Interviewer: What is the target?

Designer: It is the tellurite resistance protein TerB from Bacteroidota, possibly just one domain of it. The site is a broad, mostly helical surface with many hydrophobic side chains and some charged ones.

Interviewer: The target sequence is MNKERLYDAFGELIYTLAMADGLIQAEELQALDRILKGHPWASQIKWSFDYEANKALDLQDVYKKALNTFAEHGQDKEYTYLIDILQEVAKASDRIDTQEQKMIERFQQDLRENFITEMERRKLV

The starting binder, a 68-residue minibinder with two helices, is MEELRKELKELKDEAFSLLNQAEEAIARISTSENPKEVFVEALILLFKAAIVQYAYRKVADEIEELEN

Modelled complex:
Amino acid sequence: MNKERLYDAFGELIYTLAMADGLIQAEELQALDRILKGHPWASQIKWSFDYEANKALDLQDVYKKALNTFAEHGQDKEYTYLIDILQEVAKASDRIDTQEQKMIERFQQDLRENFITEMERRKLV
Amino acid sequence: MEELRKELKELKDEAFSLLNQAEEAIARISTSENPKEVFVEALILLFKAAIVQYAYRKVADEIEELEN
Repeated sequence: MNKERLYDAFGELIYTLAMADGLIQAEELQALDRILKGHPWASQIKWSFDYEANKALDLQDVYKKALNTFAEHGQDKEYTYLIDILQEVAKASDRIDTQEQKMIERFQQDLRENFITEMERRKLV
Repeated sequence: MEELRKELKELKDEAFSLLNQAEEAIARISTSENPKEVFVEALILLFKAAIVQYAYRKVADEIEELEN
């Protein structure tokens, strides 16, 4: 996994957060621009975010794509920067659509159920 | 081999711990003063869980290769 794909995934995940109430707030865009200022990969993150915003893709698909990238990449110290971005964007807006809450709840359930199924299939632990 | 199986168990335990924490955070979204911040808490826990689950799969694959 190269760094370009990693920072693409940052943009994807930030996009899913910004769209969590069904629209991207101007304050969220301003917060994103402020925190991205000066980071070596800021343009890659912003391009990825803007790409998703223009594609109008299913949020579930964008969300799943980003998380799969993180899973395959593994641990990285850059995740602290991603966490900072997510927290700053979240401070700019305080609403979550009921559909978005159900989406993350279902994703949590799927991660658990698929993992249990895999563990039972392998019978290693 | 014993070390790999110990690591596998630790990864399993960590994955479920992260998933349980995410479930608790998700349950708090609708009652929070700051729902989007709680959503981010859950999101962070879920991407950490996905990373741990992938690590579990890699260790499991290694064990299965050695047992052939």

What kind of evidence do we have?

Designer: Every structure and outcome here is a computed prediction, with nothing measured at the bench. Each variant is built on the running best and compared with it.

Interviewer: The first variant combines L19E, I29D and V40M. Binder Leu19 touches target Gln108, Leu111 and Arg112, Ile29 meets target Ile96 and Gln101, and Val40 meets target Leu17 and Leu86. What happens?

Designer: It is predicted to be strongly deleterious. Glu19 pairs with target Arg112 but leaves Leu111, Asp29 only grazes Gln101, and Met40 adds Ala90. Trading hydrophobic contacts for charges may be the cost, though no substitution is isolated.

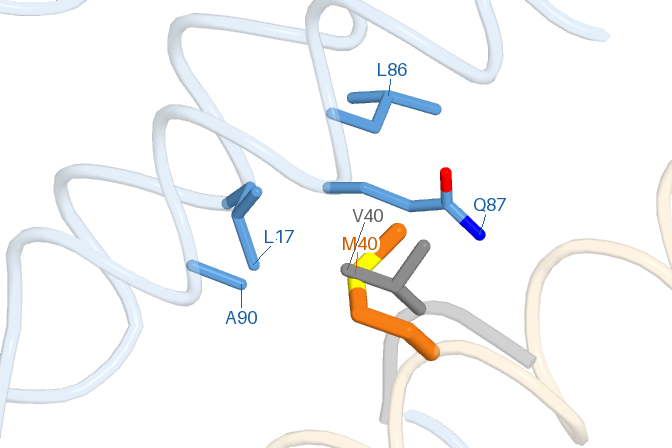
V40M beside target Leu17, Leu86, Gln87 and Ala90, with the old side chain gray, the new one orange and target residues blue. These views use one predicted model apiece and draw its polar contacts as dashes; the discussion ignores those that don't recur across predictions.

Interviewer: What about Q53I? In the second helix, binder Gln53 touches target Phe115 and hydrogen-bonds to the Leu111 backbone.

Designer: The prediction is neutral. Ile53 rests against both residues, so hydrophobic contact may offset the lost bond.

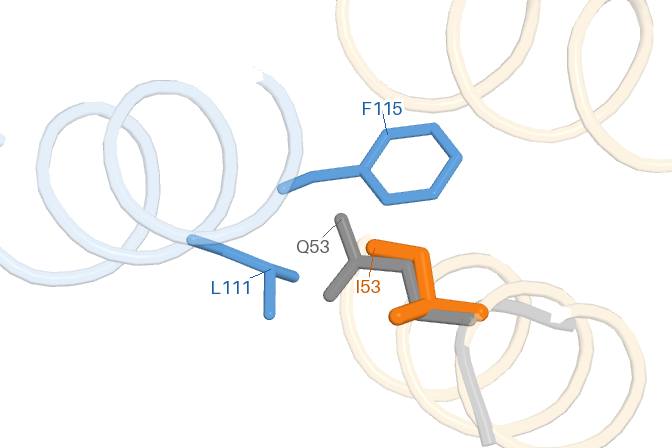
Q53I with target Leu111 and Phe115.

Interviewer: And K12R, where the first helix's Lys12 lies against target Met119?

Designer: That too is predicted to be neutral. Arg12 keeps the contact, as suits a similarly long, positive side chain.

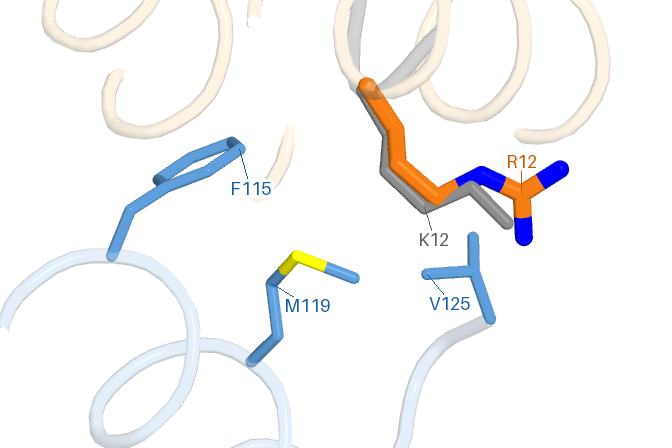
K12R with target Phe115, Met119 and Val125.

Interviewer: Take A15W, F39I and Q53Y. Binder Ala15 and Gln53 adjoin target Phe115, while Phe39 spans target Leu17, Ile96, Glu100 and Ile104.

Designer: Together they are predicted to be deleterious. Trp15 adds target Leu111 and Arg112, and Tyr53 reaches Glu118 but loses its backbone bond. Ile39 retains only Glu100. Uncovering that hydrophobic patch may hurt, as may crowding around Phe115.

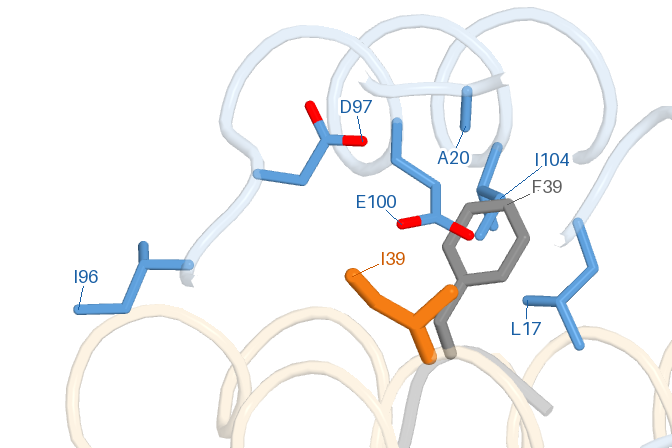
F39I with target Leu17, Ile96, Glu100 and Ile104.

Interviewer: How do F16W and A60L fare? Binder Phe16 covers target Phe115, Ile116 and Met119, and Ala60 meets target Arg122.

Designer: The pair is predicted to be deleterious. Trp16 adds target Arg112 and Leu60 adds Arg121, but binder Arg5 and Leu8 lose their hold on the target's tail. The added bulk may shift that end of the binder.

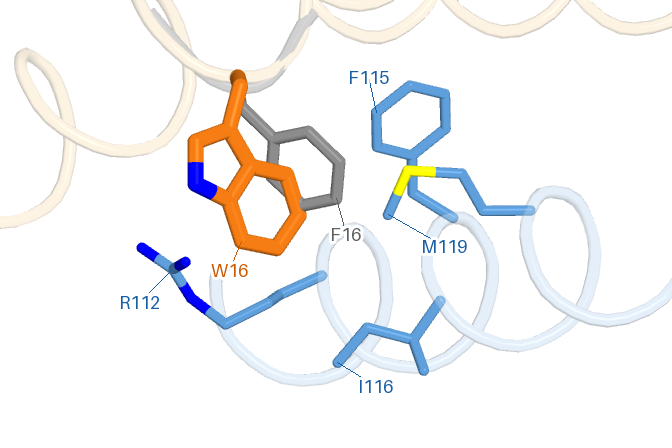
F16W with target Arg112, Phe115, Ile116 and Met119.

Interviewer: Consider K9L, E23L and A60T. Binder Lys9 grazes target Val125, Glu23 forms a salt bridge with target Arg112, and Ala60 sits by target Arg122.

Designer: These come out neutral in the prediction. Leu9 stays peripheral, Leu23 meets target Gln108, and Thr60 adds Leu124. The salt bridge seems dispensable.

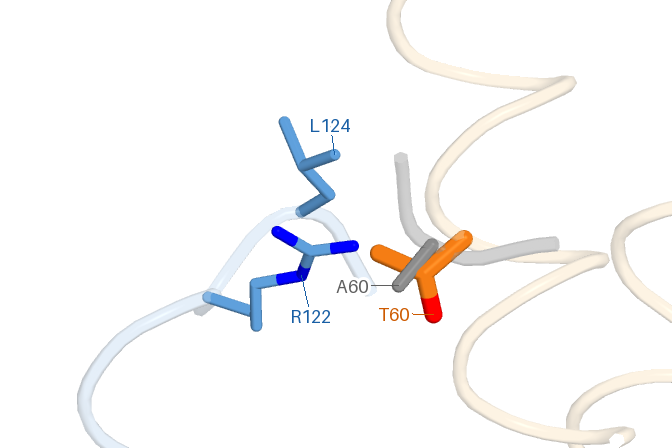
A60T with target Arg122 and Leu124.

Interviewer: What of N34H with Y54N? Binder Asn34, in the loop, has no lasting target contact, and Tyr54 lies against target Ala71 and Glu72.

Designer: This variant is predicted to be beneficial and becomes the running best. His34 hydrogen-bonds to target Asp94, and Asn54 to the Ala71 backbone. These sites plausibly suit polar partners, but either substitution could be responsible.

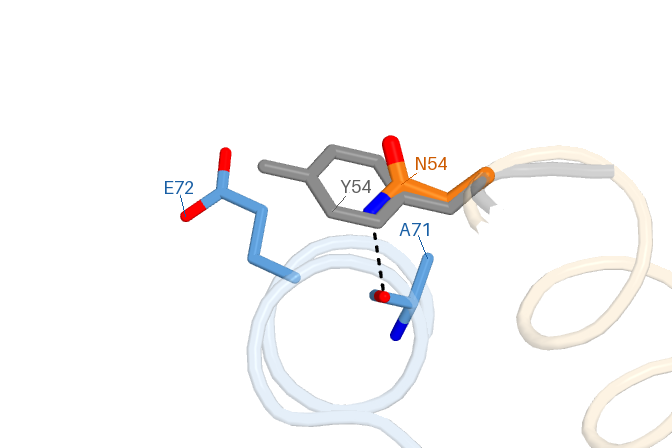
Y54N with target Ala71 and Glu72.

Interviewer: Now E23Y and E67D. Binder Glu23 pairs with target Arg112, and Glu67 brushes target Leu124.

Designer: The predicted effect is neutral. Tyr23 leans on target Gln108, and Asp67 makes no lasting contact. Neither original interaction looks essential.

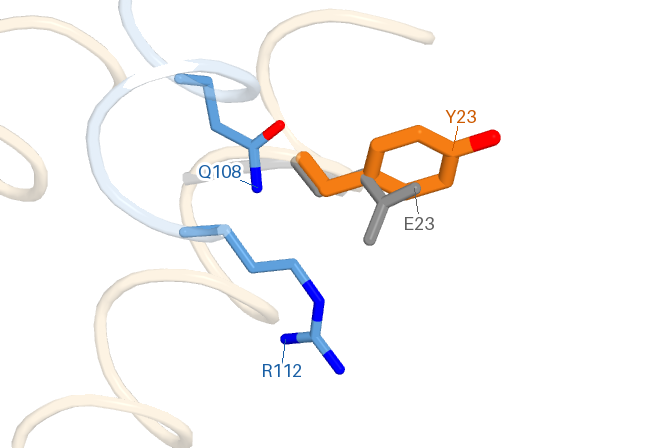
E23Y with target Gln108 and Arg112.

Interviewer: How about A22N, I26T and E37Q? Binder Ala22 skims target Gln108, Ile26 meets target Ile104, Glu105 and Gln108, and Glu37 meets target Ala90 and Lys91.

Designer: This set is predicted to be neutral. Asn22 reaches target Gln108, Thr26 keeps Ile104 and Glu105 and makes a backbone hydrogen bond with Gln101, and Gln37 keeps Ala90. Small gains and losses may cancel.

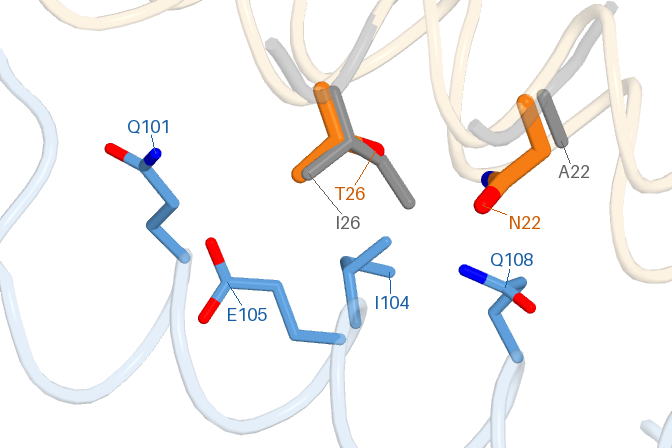
I26T and A22N with target Gln101, Ile104, Glu105 and Gln108.

Interviewer: And A22Y with E23Y, replacing the binder alanine near target Gln108 and the glutamate paired with target Arg112?

Designer: A strongly deleterious effect is predicted. Tyr22 touches target Gln108 and bonds to the Ile104 backbone, while Tyr23 has no lasting contact. Binder Leu19 and Ile26 lose their interactions with Gln108. Since E23Y is tolerated earlier, the likely trouble is bulk at binder position 22, alone or beside another tyrosine.

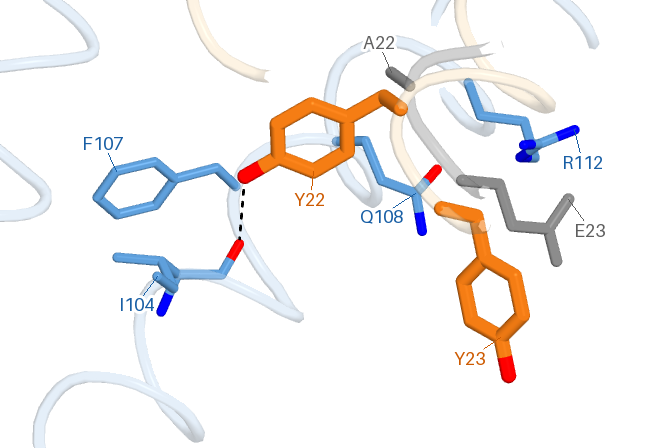
A22Y and E23Y with target Ile104, Phe107, Gln108 and Arg112.

Interviewer: Take S30Q and K36L. Binder Ser30 grazes target Gln101. Lys36 forms a salt bridge with target Glu28, hydrogen-bonds to Ser93 and the Leu17 backbone, and touches Ala90, Asp94 and Ile96.

Designer: They are predicted to be deleterious. Gln30 remains marginal, while Leu36 touches target Leu17, Ala90 and Ser93 without any polar bonds. Losing the lysine's charged tip is the likelier cause.

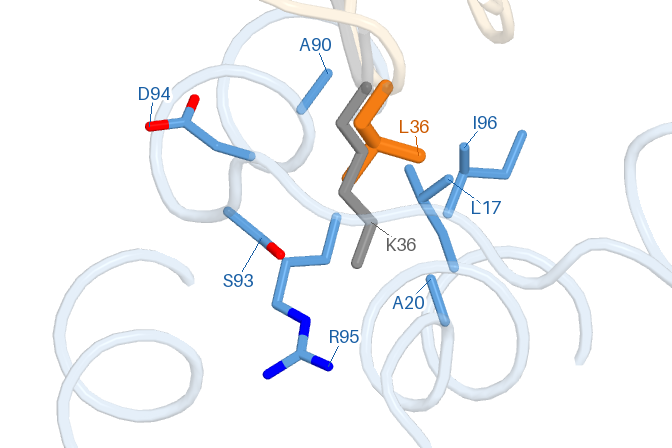
K36L with target Leu17, Ala90, Ser93, Asp94 and Ile96.

Interviewer: What about L19I, L43M and F47M? Binder Leu19 meets target Gln108, Leu111 and Arg112. Leu43 touches target Leu13, Tyr63 and Leu86, and Phe47 sits among target Leu13, Leu67, Phe70, Tyr79, Leu82 and Ile83.

Designer: The combination is predicted to be beneficial, so all three join the running best. Ile19 keeps the same partners. Met43 meets target Leu13, Thr16, Leu17 and Tyr63, while Met47 touches only Leu67, Phe70 and Tyr79. Flexible methionines may fit this hydrophobic surface more comfortably, but the contacts alone don't explain the gain or assign credit.

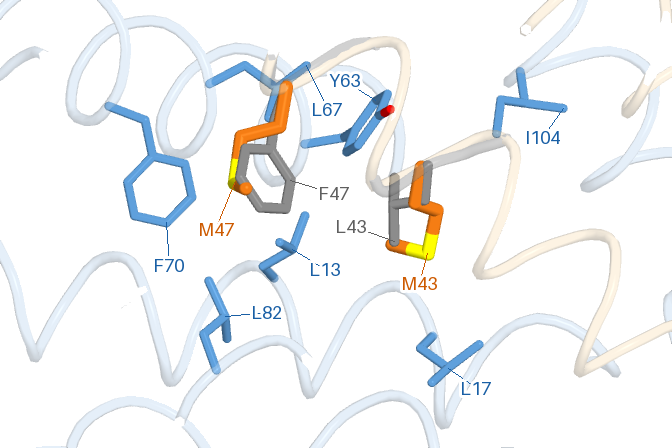
F47M and L43M with target Leu13, Leu17, Tyr63, Leu67 and Phe70.

Interviewer: Now L8Q, L46Y and D61E. Binder Leu8 touches target Leu124 and Val125, Leu46 meets target Ile104, Phe107 and Gln108, and Asp61 pairs with target Arg122.

Designer: Here the prediction is deleterious. Glu61 keeps the salt bridge, but Gln8 lets go of the target's tail, and binder Arg5 loses its bond there. Tyr46 contacts target Gln108 and Leu111, leaving Ile104 and Phe107. A loosened tail or an oversized ring could account for it.

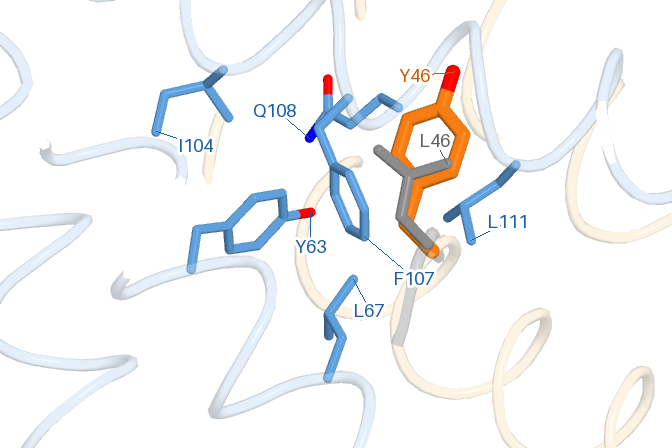
L46Y with target Tyr63, Ile104, Phe107, Gln108 and Leu111.

Interviewer: And L46Q alone, replacing that same leucine against target Ile104, Phe107 and Gln108?

Designer: It is predicted to be beneficial and is carried into the running best. Gln46 hydrogen-bonds to target Tyr63, Gln108 and the Ile104 backbone, while touching Ile104, Phe107 and Leu111. Its amide, which both donates and accepts hydrogen bonds, probably satisfies polar groups that leucine can only cover.

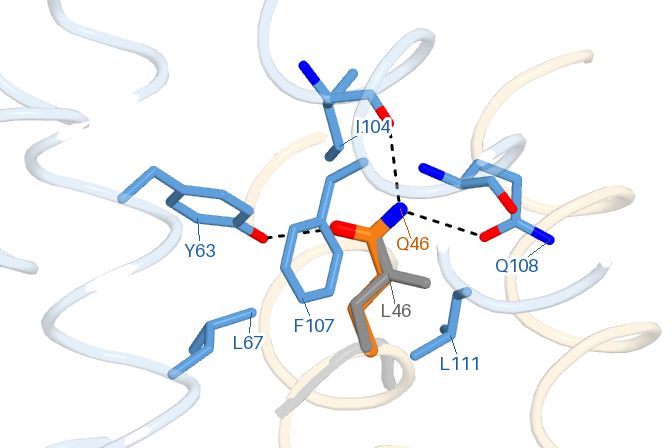
L46Q with target Tyr63, Ile104, Phe107, Gln108 and Leu111.

Interviewer: What does F16G do, removing the binder ring that covers target Phe115, Ile116 and Met119?

Designer: It is predicted to be neutral. Gly16 hardly reaches target Phe115, but binder Lys12 now meets that residue and Ala15 meets Met119. Neighbors may compensate for the missing ring.

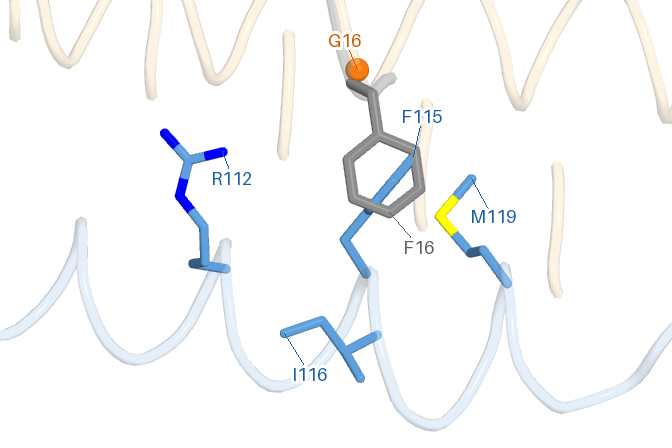
F16G with target Arg112, Phe115, Ile116 and Met119.

Interviewer: And F16L with Q53I? Binder Phe16 has those same partners, and Gln53 touches target Leu111 and Phe115 and bonds to the Leu111 backbone.

Designer: Again the predicted result is neutral. Leu16 keeps target Phe115 and Met119, and Ile53 keeps both partners without the bond. This patch apparently accepts several kinds of cover.

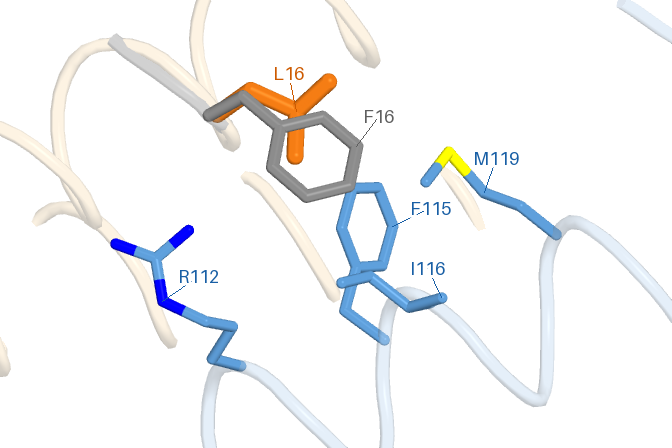
F16L with target Arg112, Phe115, Ile116 and Met119.

Interviewer: How about E23Q and E37L? Binder Glu23 now hydrogen-bonds to target Gln108, and Glu37 touches target Ala90.

Designer: Those are predicted to be neutral. Gln23 touches target Gln108 without the bond, and Leu37 adds Gln87 and Lys91. Neither position seems to need its charge.

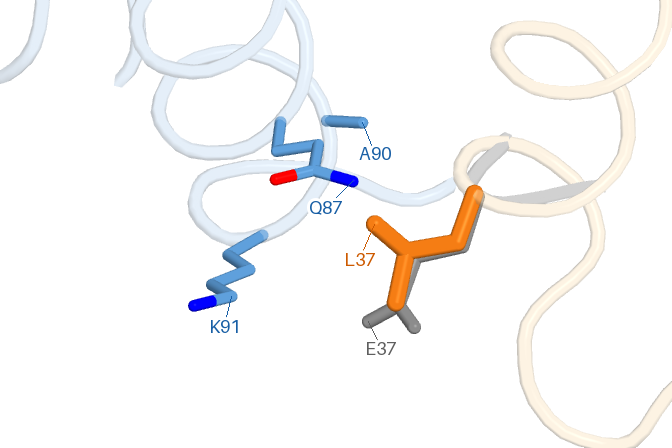
E37L with target Gln87, Ala90 and Lys91.

Interviewer: Which design is best overall?

Designer: The one carrying L19I, N34H, L43M, L46Q, F47M and Y54N. It is predicted to be far better than the start, with a confidently modelled interface. Its sequence is MEELRKELKELKDEAFSLINQAEEAIARISTSEHPKEVFVEAMILQMKAAIVQNAYRKVADEIEELEN

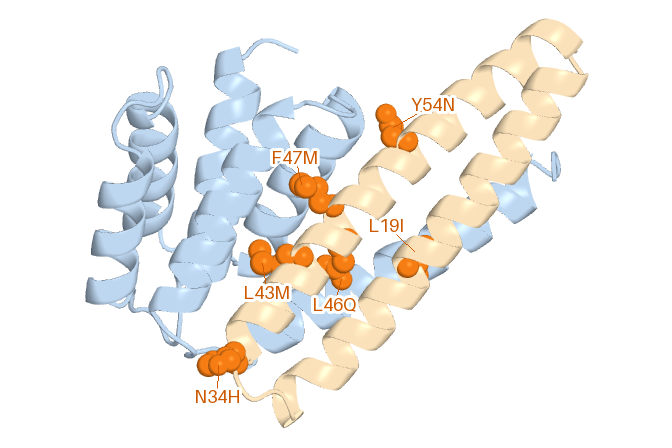
The whole final complex, with the target pale blue, the binder pale orange and side chains that differ from the start as orange spheres.

Interviewer: So what does this target want from a binder?

Designer: The predictions favor a hydrophobic core on the binder's second helix: Phe39, Val40, Met43 and Met47, facing target Leu17, Ile104, Leu86, Leu13 and Phe70. Binder Leu8 covers the target's tail, and Ile19 covers target Leu111.

They also favor polar groups with specific partners. Binder Gln46, bonding to target Tyr63 and Gln108, is the only gain traced to a single substitution. Binder Lys36 pairs with target Glu28, Asn54 bonds to the target Ala71 backbone, and Asp61 and Glu64 face target Arg122. His34 arrives with Asn54, though its bond is not evident in the final model.

Binder positions 12, 23 and 37 look tolerant, as do 16 and 53 apart from tryptophan and tyrosine, respectively. With the caveat that the evidence comes from combined substitutions, the predictions argue against large rings at binder positions 15, 22 and 46, acids at 19 and 29, a polar residue at 8, a smaller one at 39, and losing the lysine at 36.